# Tuning a minibinder against a DUF4367 protein

The target is a DUF4367 domain-containing protein from Desulfolucanica intricata, possibly just one domain of it. The site consists mostly of beta strands and their connecting loops. All structures and binding outcomes here are computed predictions, not laboratory measurements.

Target sequence: CGKVQSTEISFSSPGQKEKTENYLKPEVHRTLKEVPYNILLPVDMIGSYEIEEINTNKMGNSTEVNITLTGKNSETITITEINTTKGFRQGSSYDIEDAQMKNVKVKGQDATLINYKNKLLSLSWVDNDIFISIRGNISQDDILMLANSMRRID

Starting 91-residue binder: SKKKEIEAVIKVLSKNPDVEIIENVDDGMYSIFVPFADEEDKKELKDVVEDLIDEFKDEGLDEDEGKDLVKKMLKGVKNGLLHVVISADDD

Predicted starting complex, target first:
Amino acid sequence: CGKVQSTEISFSSPGQKEKTENYLKPEVHRTLKEVPYNILLPVDMIGSYEIEEINTNKMGNSTEVNITLTGKNSETITITEINTTKGFRQGSSYDIEDAQMKNVKVKGQDATLINYKNKLLSLSWVDNDIFISIRGNISQDDILMLANSMRRID
Amino acid sequence: SKKKEIEAVIKVLSKNPDVEIIENVDDGMYSIFVPFADEEDKKELKDVVEDLIDEFKDEGLDEDEGKDLVKKMLKGVKNGLLHVVISADDD
């Protein structure tokens, strides 16, 4: 059995910007309580990026949290977090003509950076049993800065 | 039939030369990412949509459910990225 699930948190315009400036406000707080692990957010960089959407998807012991950010130049960034369970797997297949992959560091931990056609960067790593991925049309310096600014929200 | 729907989506999306699949196997949860960053990728996205509807037809699955799934997938297309979350839910 299967289905495509999403739990959406919508920010109506014009009130969306006010909610993005208050990450620990009730809406974000409710999302935190629905998730059985402490998610990471780039709290110190919220002034540079606006949260467009936060949603969760749950199945069994697995919870995926998706956070969509928009930058000042219409950059779009997606942060995906999934608690890893016993059968966790990550598989990536990229044509070498399309992408360059390299190992980088995020807070001293190994992370995989994929540059797809010089138009989309993907950075992924595991932080204390939470899989984290940041994807966006931003520079390598910016995606690394964003990743290094992420901290757990209790 | 939900299991067959999941298999159809994974089969079609896994054909892409550029794909990332994140799964918690024991929970039957799949998170799939397919980049479409340029105009060629956008043409390929149309083929992916058509292939999914065709796969639903070929497997004898409900084509209206396939079209609804495509609508949900397209709503999740942002940032040059197709992102699909699929779960083996026991409905």

Each candidate makes swaps in the binder and is compared with the best design so far, from which it is built.

## The first strand and its flanking loops

Candidate 1 combines I21L, D26G and S87D. In the first strand, I21 pairs its backbone with target G91. Loop residue D26 grazes target K86 and G87, and third-strand S87 rests on target M59. The predicted effect is strongly negative. No reliable pose emerges, so contacts cannot explain why.

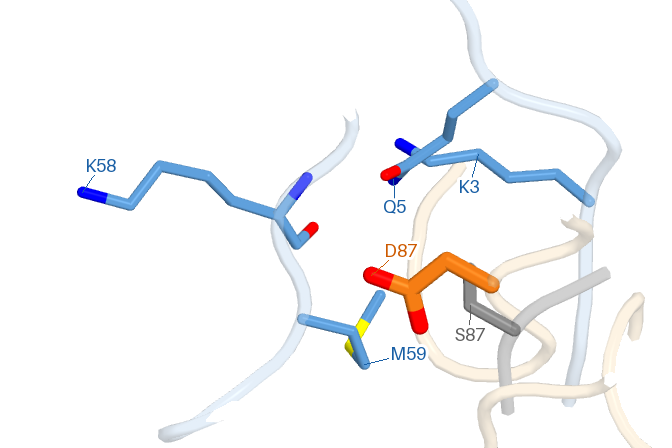
S87D overlaid on the earlier pose near target K58 and M59, with the old side chain gray, the new one orange and target residues blue. Only one of the repeated predictions is pictured each time, with dashes for its possible hydrogen bonds; the description keeps to bonds found in a majority of the models.

Candidate 2 tries E20A, D26Q and S87G. Binder E20 hydrogen-bonds to target Q90, touches S92 and forms a salt bridge with R135. The set is predicted to weaken binding greatly. Again the pose is uncertain. Losing the acid may hurt, but both candidates also alter positions 26 and 87.

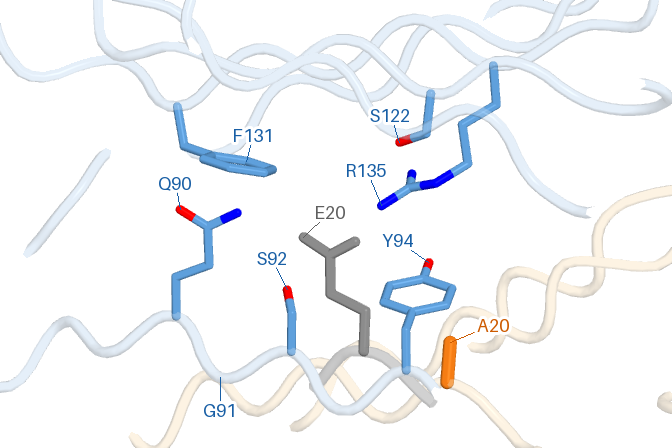
E20A overlaid on the earlier pose, near target Q90, S92 and R135.

Candidate 3 carries K2L, D18G and A88G. Helical K2 touches target C1 and G2, and A88 brushes target M59. Loop residue D18 lies against target Y94, Y116 and the like-charged D98, and bonds to D95's backbone. Binding is predicted to weaken. Binder L2 and G88 make no lasting contact, while G18 pairs with target S93. The pose shifts and binder E23 loses its salt bridge to target R89, perhaps because glycine loosens the loop.

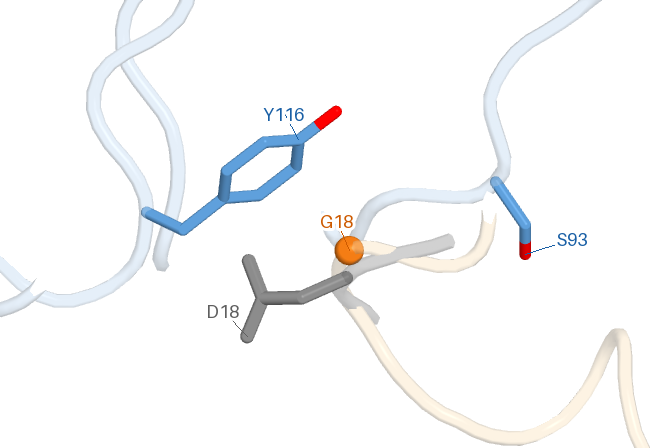
D18G near target S93 and Y116, with the old binder overlaid on the new pose.

Candidate 4 makes E20D, M29L and I86M. E20 is the acid facing target R135, second-strand M29 touches target N57, M59, S62 and E64, and I86 has no stable partner. The predicted effect is positive, and all three swaps carry forward. D20 retains its links to target Q90 and R135 and adds a hydrogen bond to S92, while L29 meets target K58, M59 and S62. The shorter acid may fit this polar patch better, though its contribution is not isolated.

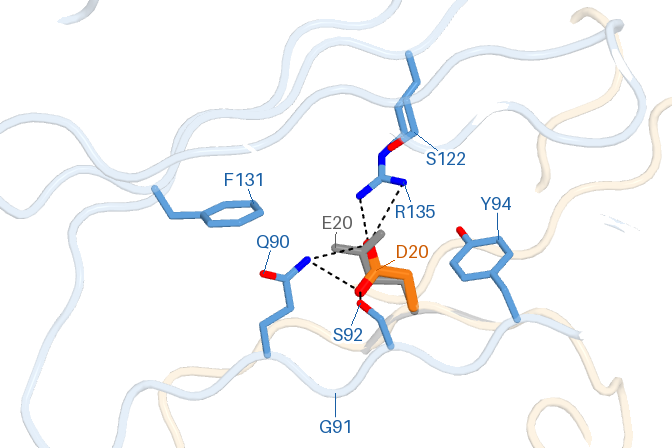
E20D among target Q90, S92 and R135.

Candidate 5 introduces D18L, I22N and F33I. D18 still sits near target D98. First-strand I22 contacts target I82, F88, Q90 and F131, and second-strand F33 covers target T80 and R135. Together these swaps are predicted to strengthen binding, and they are kept. In a shifted pose, L18 reaches target I114 and L120, N22 hydrogen-bonds to target E64, and I33 keeps the old partners. Replacing a repelled acid with a hydrophobic side chain plausibly helps, but any of the three could contribute.

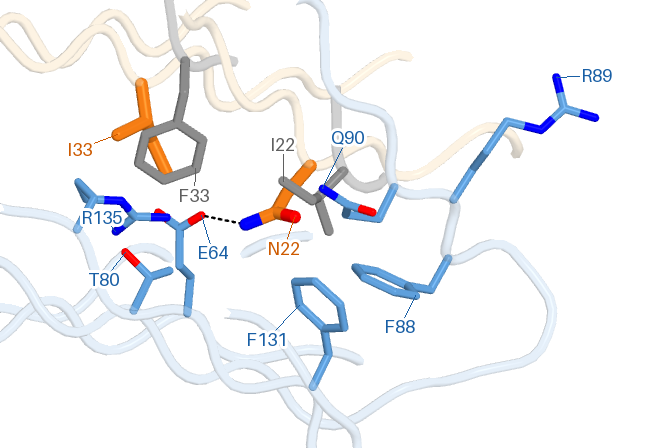
I22N and F33I with target E64, T80, F88 and R135.

Candidate 6 is P17F alone. This loop proline pairs its backbone with target D95 and leans on Y116. The predicted effect is positive, so F17 joins the best design so far. The backbones of binder F17 and N16 now bond to target Y116, and binder S14 bonds to target S93. Since the ring shows no packing of its own, the gain may come from the loop rearranging once proline is gone.

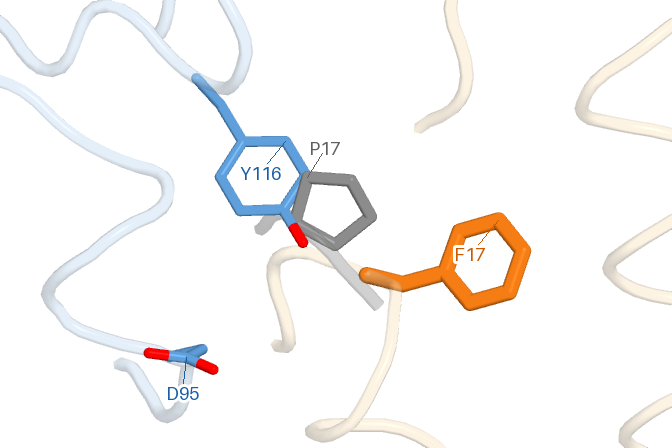
P17F beside target D95 and Y116.

## The first helix and the contact loops

Candidate 7 combines N16H, E23Y and L81I. At the first helix's end, N16 bonds through its backbone to target Y116 and K117. First-strand E23 pairs with and lies against target R89, and third-strand L81 touches target T78. Predicted binding is essentially unchanged, and the swaps are dropped. All these contacts survive, probably because backbone bonds tolerate different side chains and isoleucine resembles leucine.

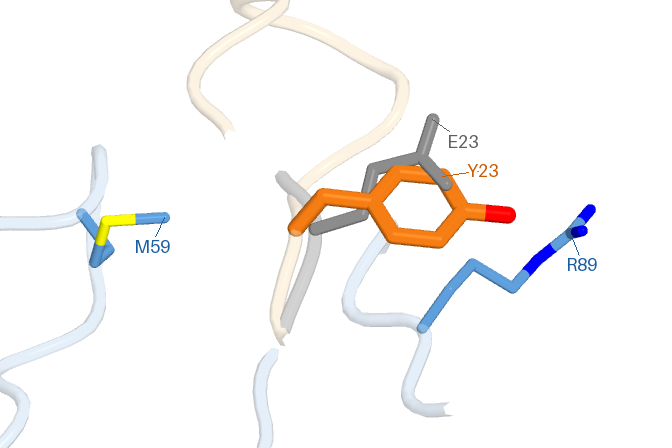
E23Y near target M59 and R89.

Candidate 8 tries L18N, D20E and D38F. L18 now rests on target Y94 and Y116, D20 engages target S92 and R135, and loop residue D38 forms a salt bridge with target K119. The predicted effect is large and negative. N18 bonds to target S122 but leaves Y94, E20 keeps target R135 but trades S92 for S133, and F38 only skims target T76. Lost hydrophobic packing and the missing K119 bridge probably outweigh the new hydrogen bonds.

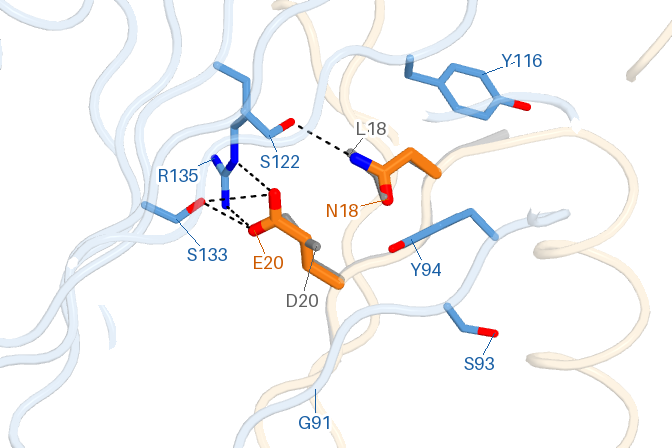
L18N and D20E among target Y116, S122, S133 and R135.

Candidate 9 isolates N16H, at the helix end that bonds to target Y116 and K117. The predicted effect is neutral, so N16 stays. Histidine makes the same backbone bonds, suggesting that the side chain matters little.

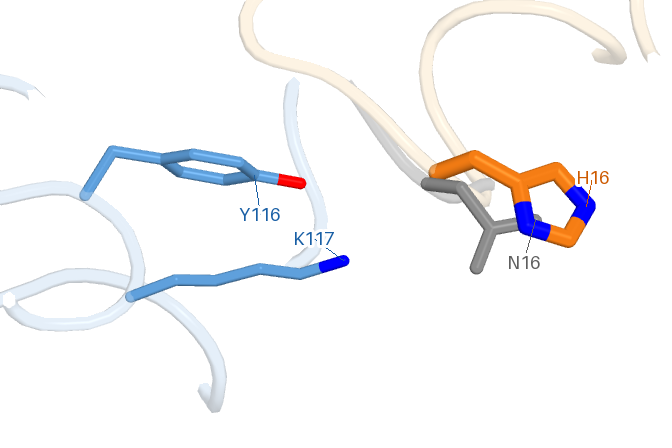
N16H beside target Y116 and K117.

Candidate 10 is N79H, in a loop where asparagine hydrogen-bonds to target E52 and T76. Predicted binding holds level, and N79 is retained. Histidine keeps target E52 and replaces the T76 contact with a backbone bond to T68, apparently an even exchange.

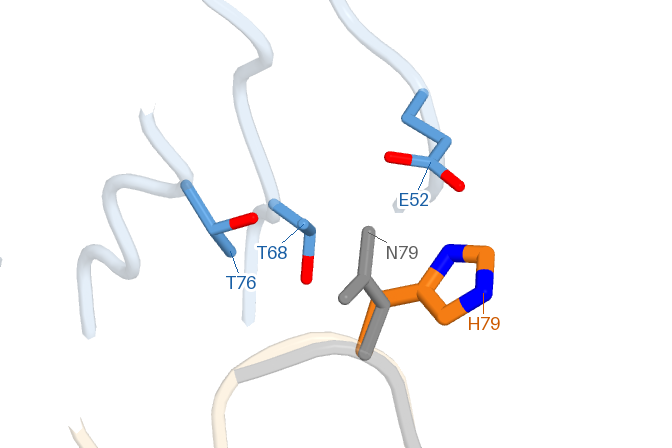
N79H with target E52, T68 and T76.

Candidate 11 brings S14K, K15H and N24Y. In the helix, S14 bonds to target S93 and K15 grazes target D95 and D98. First-strand N24 bonds to target M59's backbone. Little change in binding is predicted, and nothing carries forward. K14 forms a salt bridge and H15 a hydrogen bond with target D95. Y24 nestles against target M59, S62, I82 and F88 and bonds to E64. Losses elsewhere, including binder A37 against target L120, may cancel these gains.

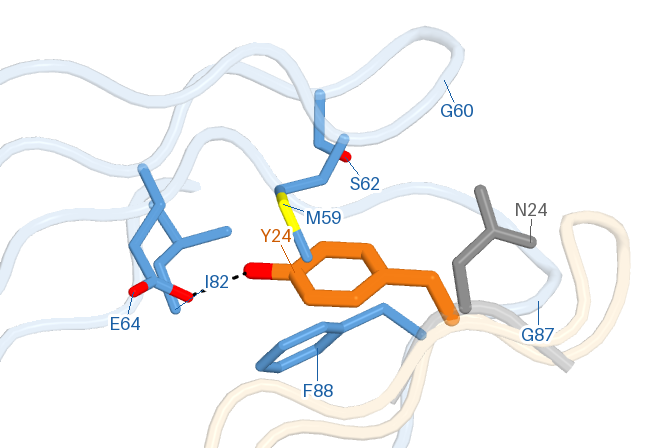
N24Y among target M59, E64, I82 and F88.

Candidate 12 makes L18Y, A37E and D38I. L18 touches target Y94 and Y116, loop residue A37 fits against target K119, L120 and N137, and D38 pairs with that same lysine. The combination is predicted to weaken binding and is set aside. Y18 gains contacts, including hydrogen bonds to target S92 and S122, but E37 retains only target N137 and I38 disengages. Disrupting the 37–38 loop likely costs more than tyrosine can offer.

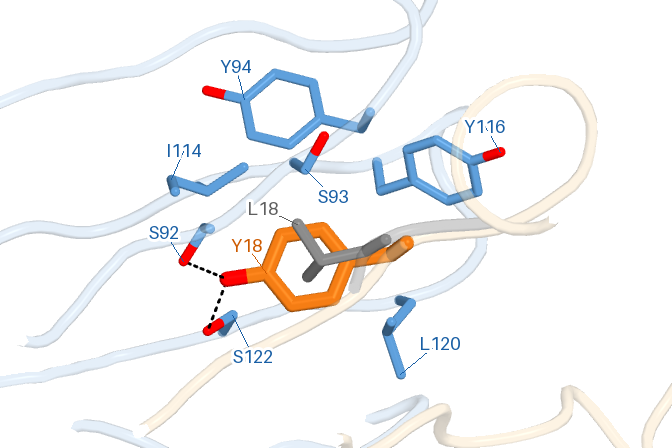
L18Y among target S92, Y94, Y116 and S122.

## Across the binder's sheet

Candidate 13 carries N16K, N22F and I33N. N16 makes its backbone bonds to target Y116 and K117, N22 bonds to target E64 and touches I82 and F88, and I33 rests on target T80. The predicted effect is negligible, leaving the best design so far in place. K16 preserves the backbone bonds, F22 spreads over target T80, I82, F88, Q90 and F131, and N33 takes over target E64. Positions 22 and 33 seem to exchange polar and hydrophobic roles.

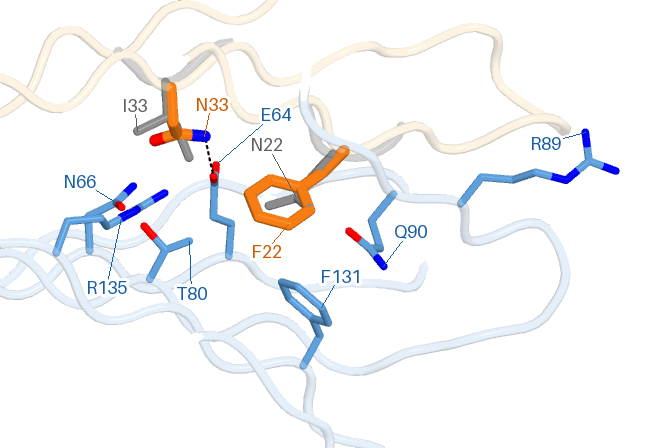
N22F and I33N with target E64, T80, Q90 and F131.

Candidate 14 combines F17I, E23R and E40P. F17's backbone bonds to target Y116, E23 pairs with target R89, and second-helix E40 lightly touches target K119. Binding is predicted to weaken sharply, and the swaps are discarded. I17 and R23 keep the old contacts, but P40 has none, and binder A37 leaves target L120 and N137. Proline may distort the helix and nearby loop, while arginine may repel target R89. Neither explanation is tested alone.

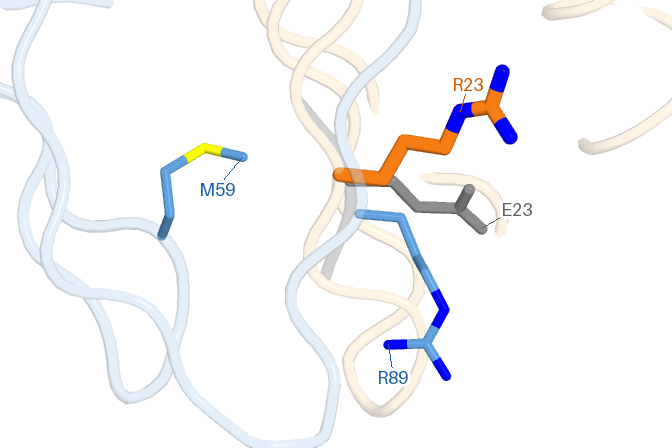
E23R near target M59 and R89.

Candidate 15 tries E23V, Y30L and P35D. E23 lies along target R89. In the second strand, Y30 brushes target M59 and P35 sits on target L120 and R135. The predicted effect is negative, so none is kept. V23 and L30 preserve their contacts, and D35 adds a salt bridge to target R135. However, binder N22, V25 and A37 lose packing, suggesting that the new charge pair does not repay a poorer fit.

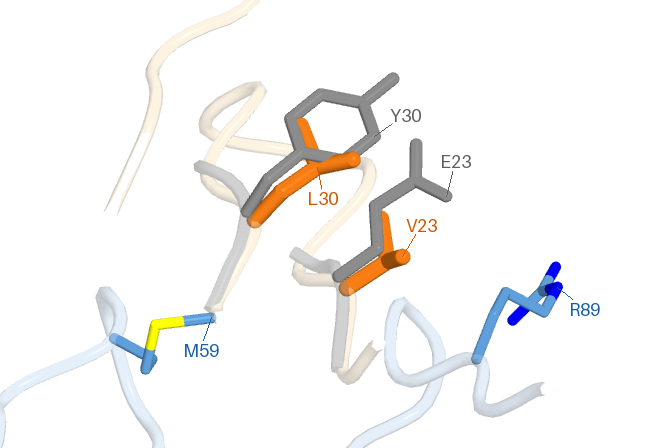
E23V and Y30L near target M59 and R89.

Candidate 16 makes S14M, E23Y and N24Q, at positions touching target S93, R89 and M59 respectively. Predicted binding stays about the same, and the swaps are not adopted. M14 contacts target S93 and Y94 without serine's hydrogen bond, Y23 keeps target R89, and Q24 bonds to target S62, T85 and the F88 backbone. Gains and losses appear to balance.

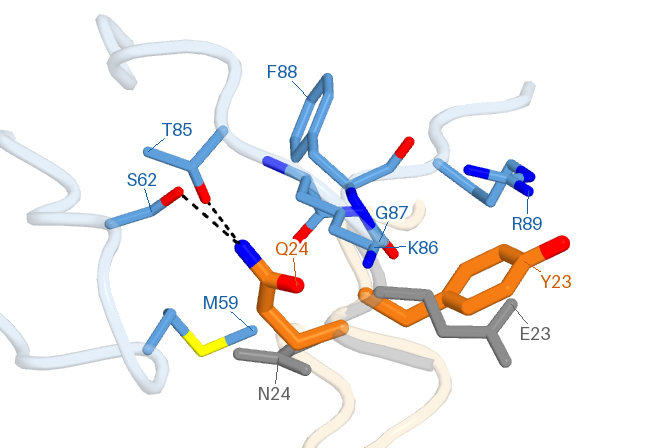
N24Q and E23Y with target S62, T85, F88 and R89.

## The whole interface

Candidate 6 is the overall best, carrying P17F, D18L, E20D, I22N, M29L, F33I and I86M. Its interface is modelled confidently, and its predicted binding is far stronger than the starting design's.

Final sequence: SKKKEIEAVIKVLSKNFLVDINENVDDGLYSIIVPFADEEDKKELKDVVEDLIDEFKDEGLDEDEGKDLVKKMLKGVKNGLLHVVMSADDD

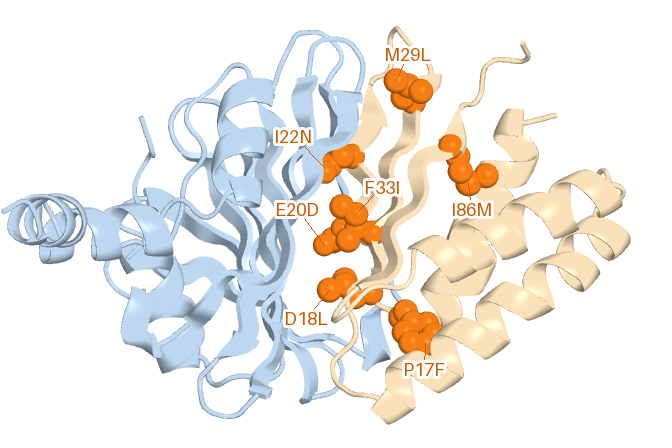
The final complex, with the target pale blue, the binder pale orange and side chains that differ from the start as orange spheres.

The predictions favor a binder whose residues 19, 21, 23 and 25 pair backbone to backbone with target S93, G91, R89 and G87. Around that strand, they favor phenylalanine over proline at 17, leucine at 18 against target Y94 and Y116, and a short acid at 20 for target S92 and R135. Binder positions 22 and 33 accept a hydrophobic residue and a partner for target E64 in either arrangement, while L29 rests on target M59. A small residue at 37 and an acid at 38 suit the patch around target K119. Apart from position 17, these preferences are inferred from grouped swaps.

Binder positions 14, 16, 24 and 79 tolerate the alternatives tried, without predicted gain. The predictions argue against combinations that strip the acid from 20 or 38, put glycine or asparagine at 18, replace P35 with an acid, introduce arginine at 23 with proline at 40, or alter 26 and 87 together. Extra contacts appear to help little when they displace existing ones.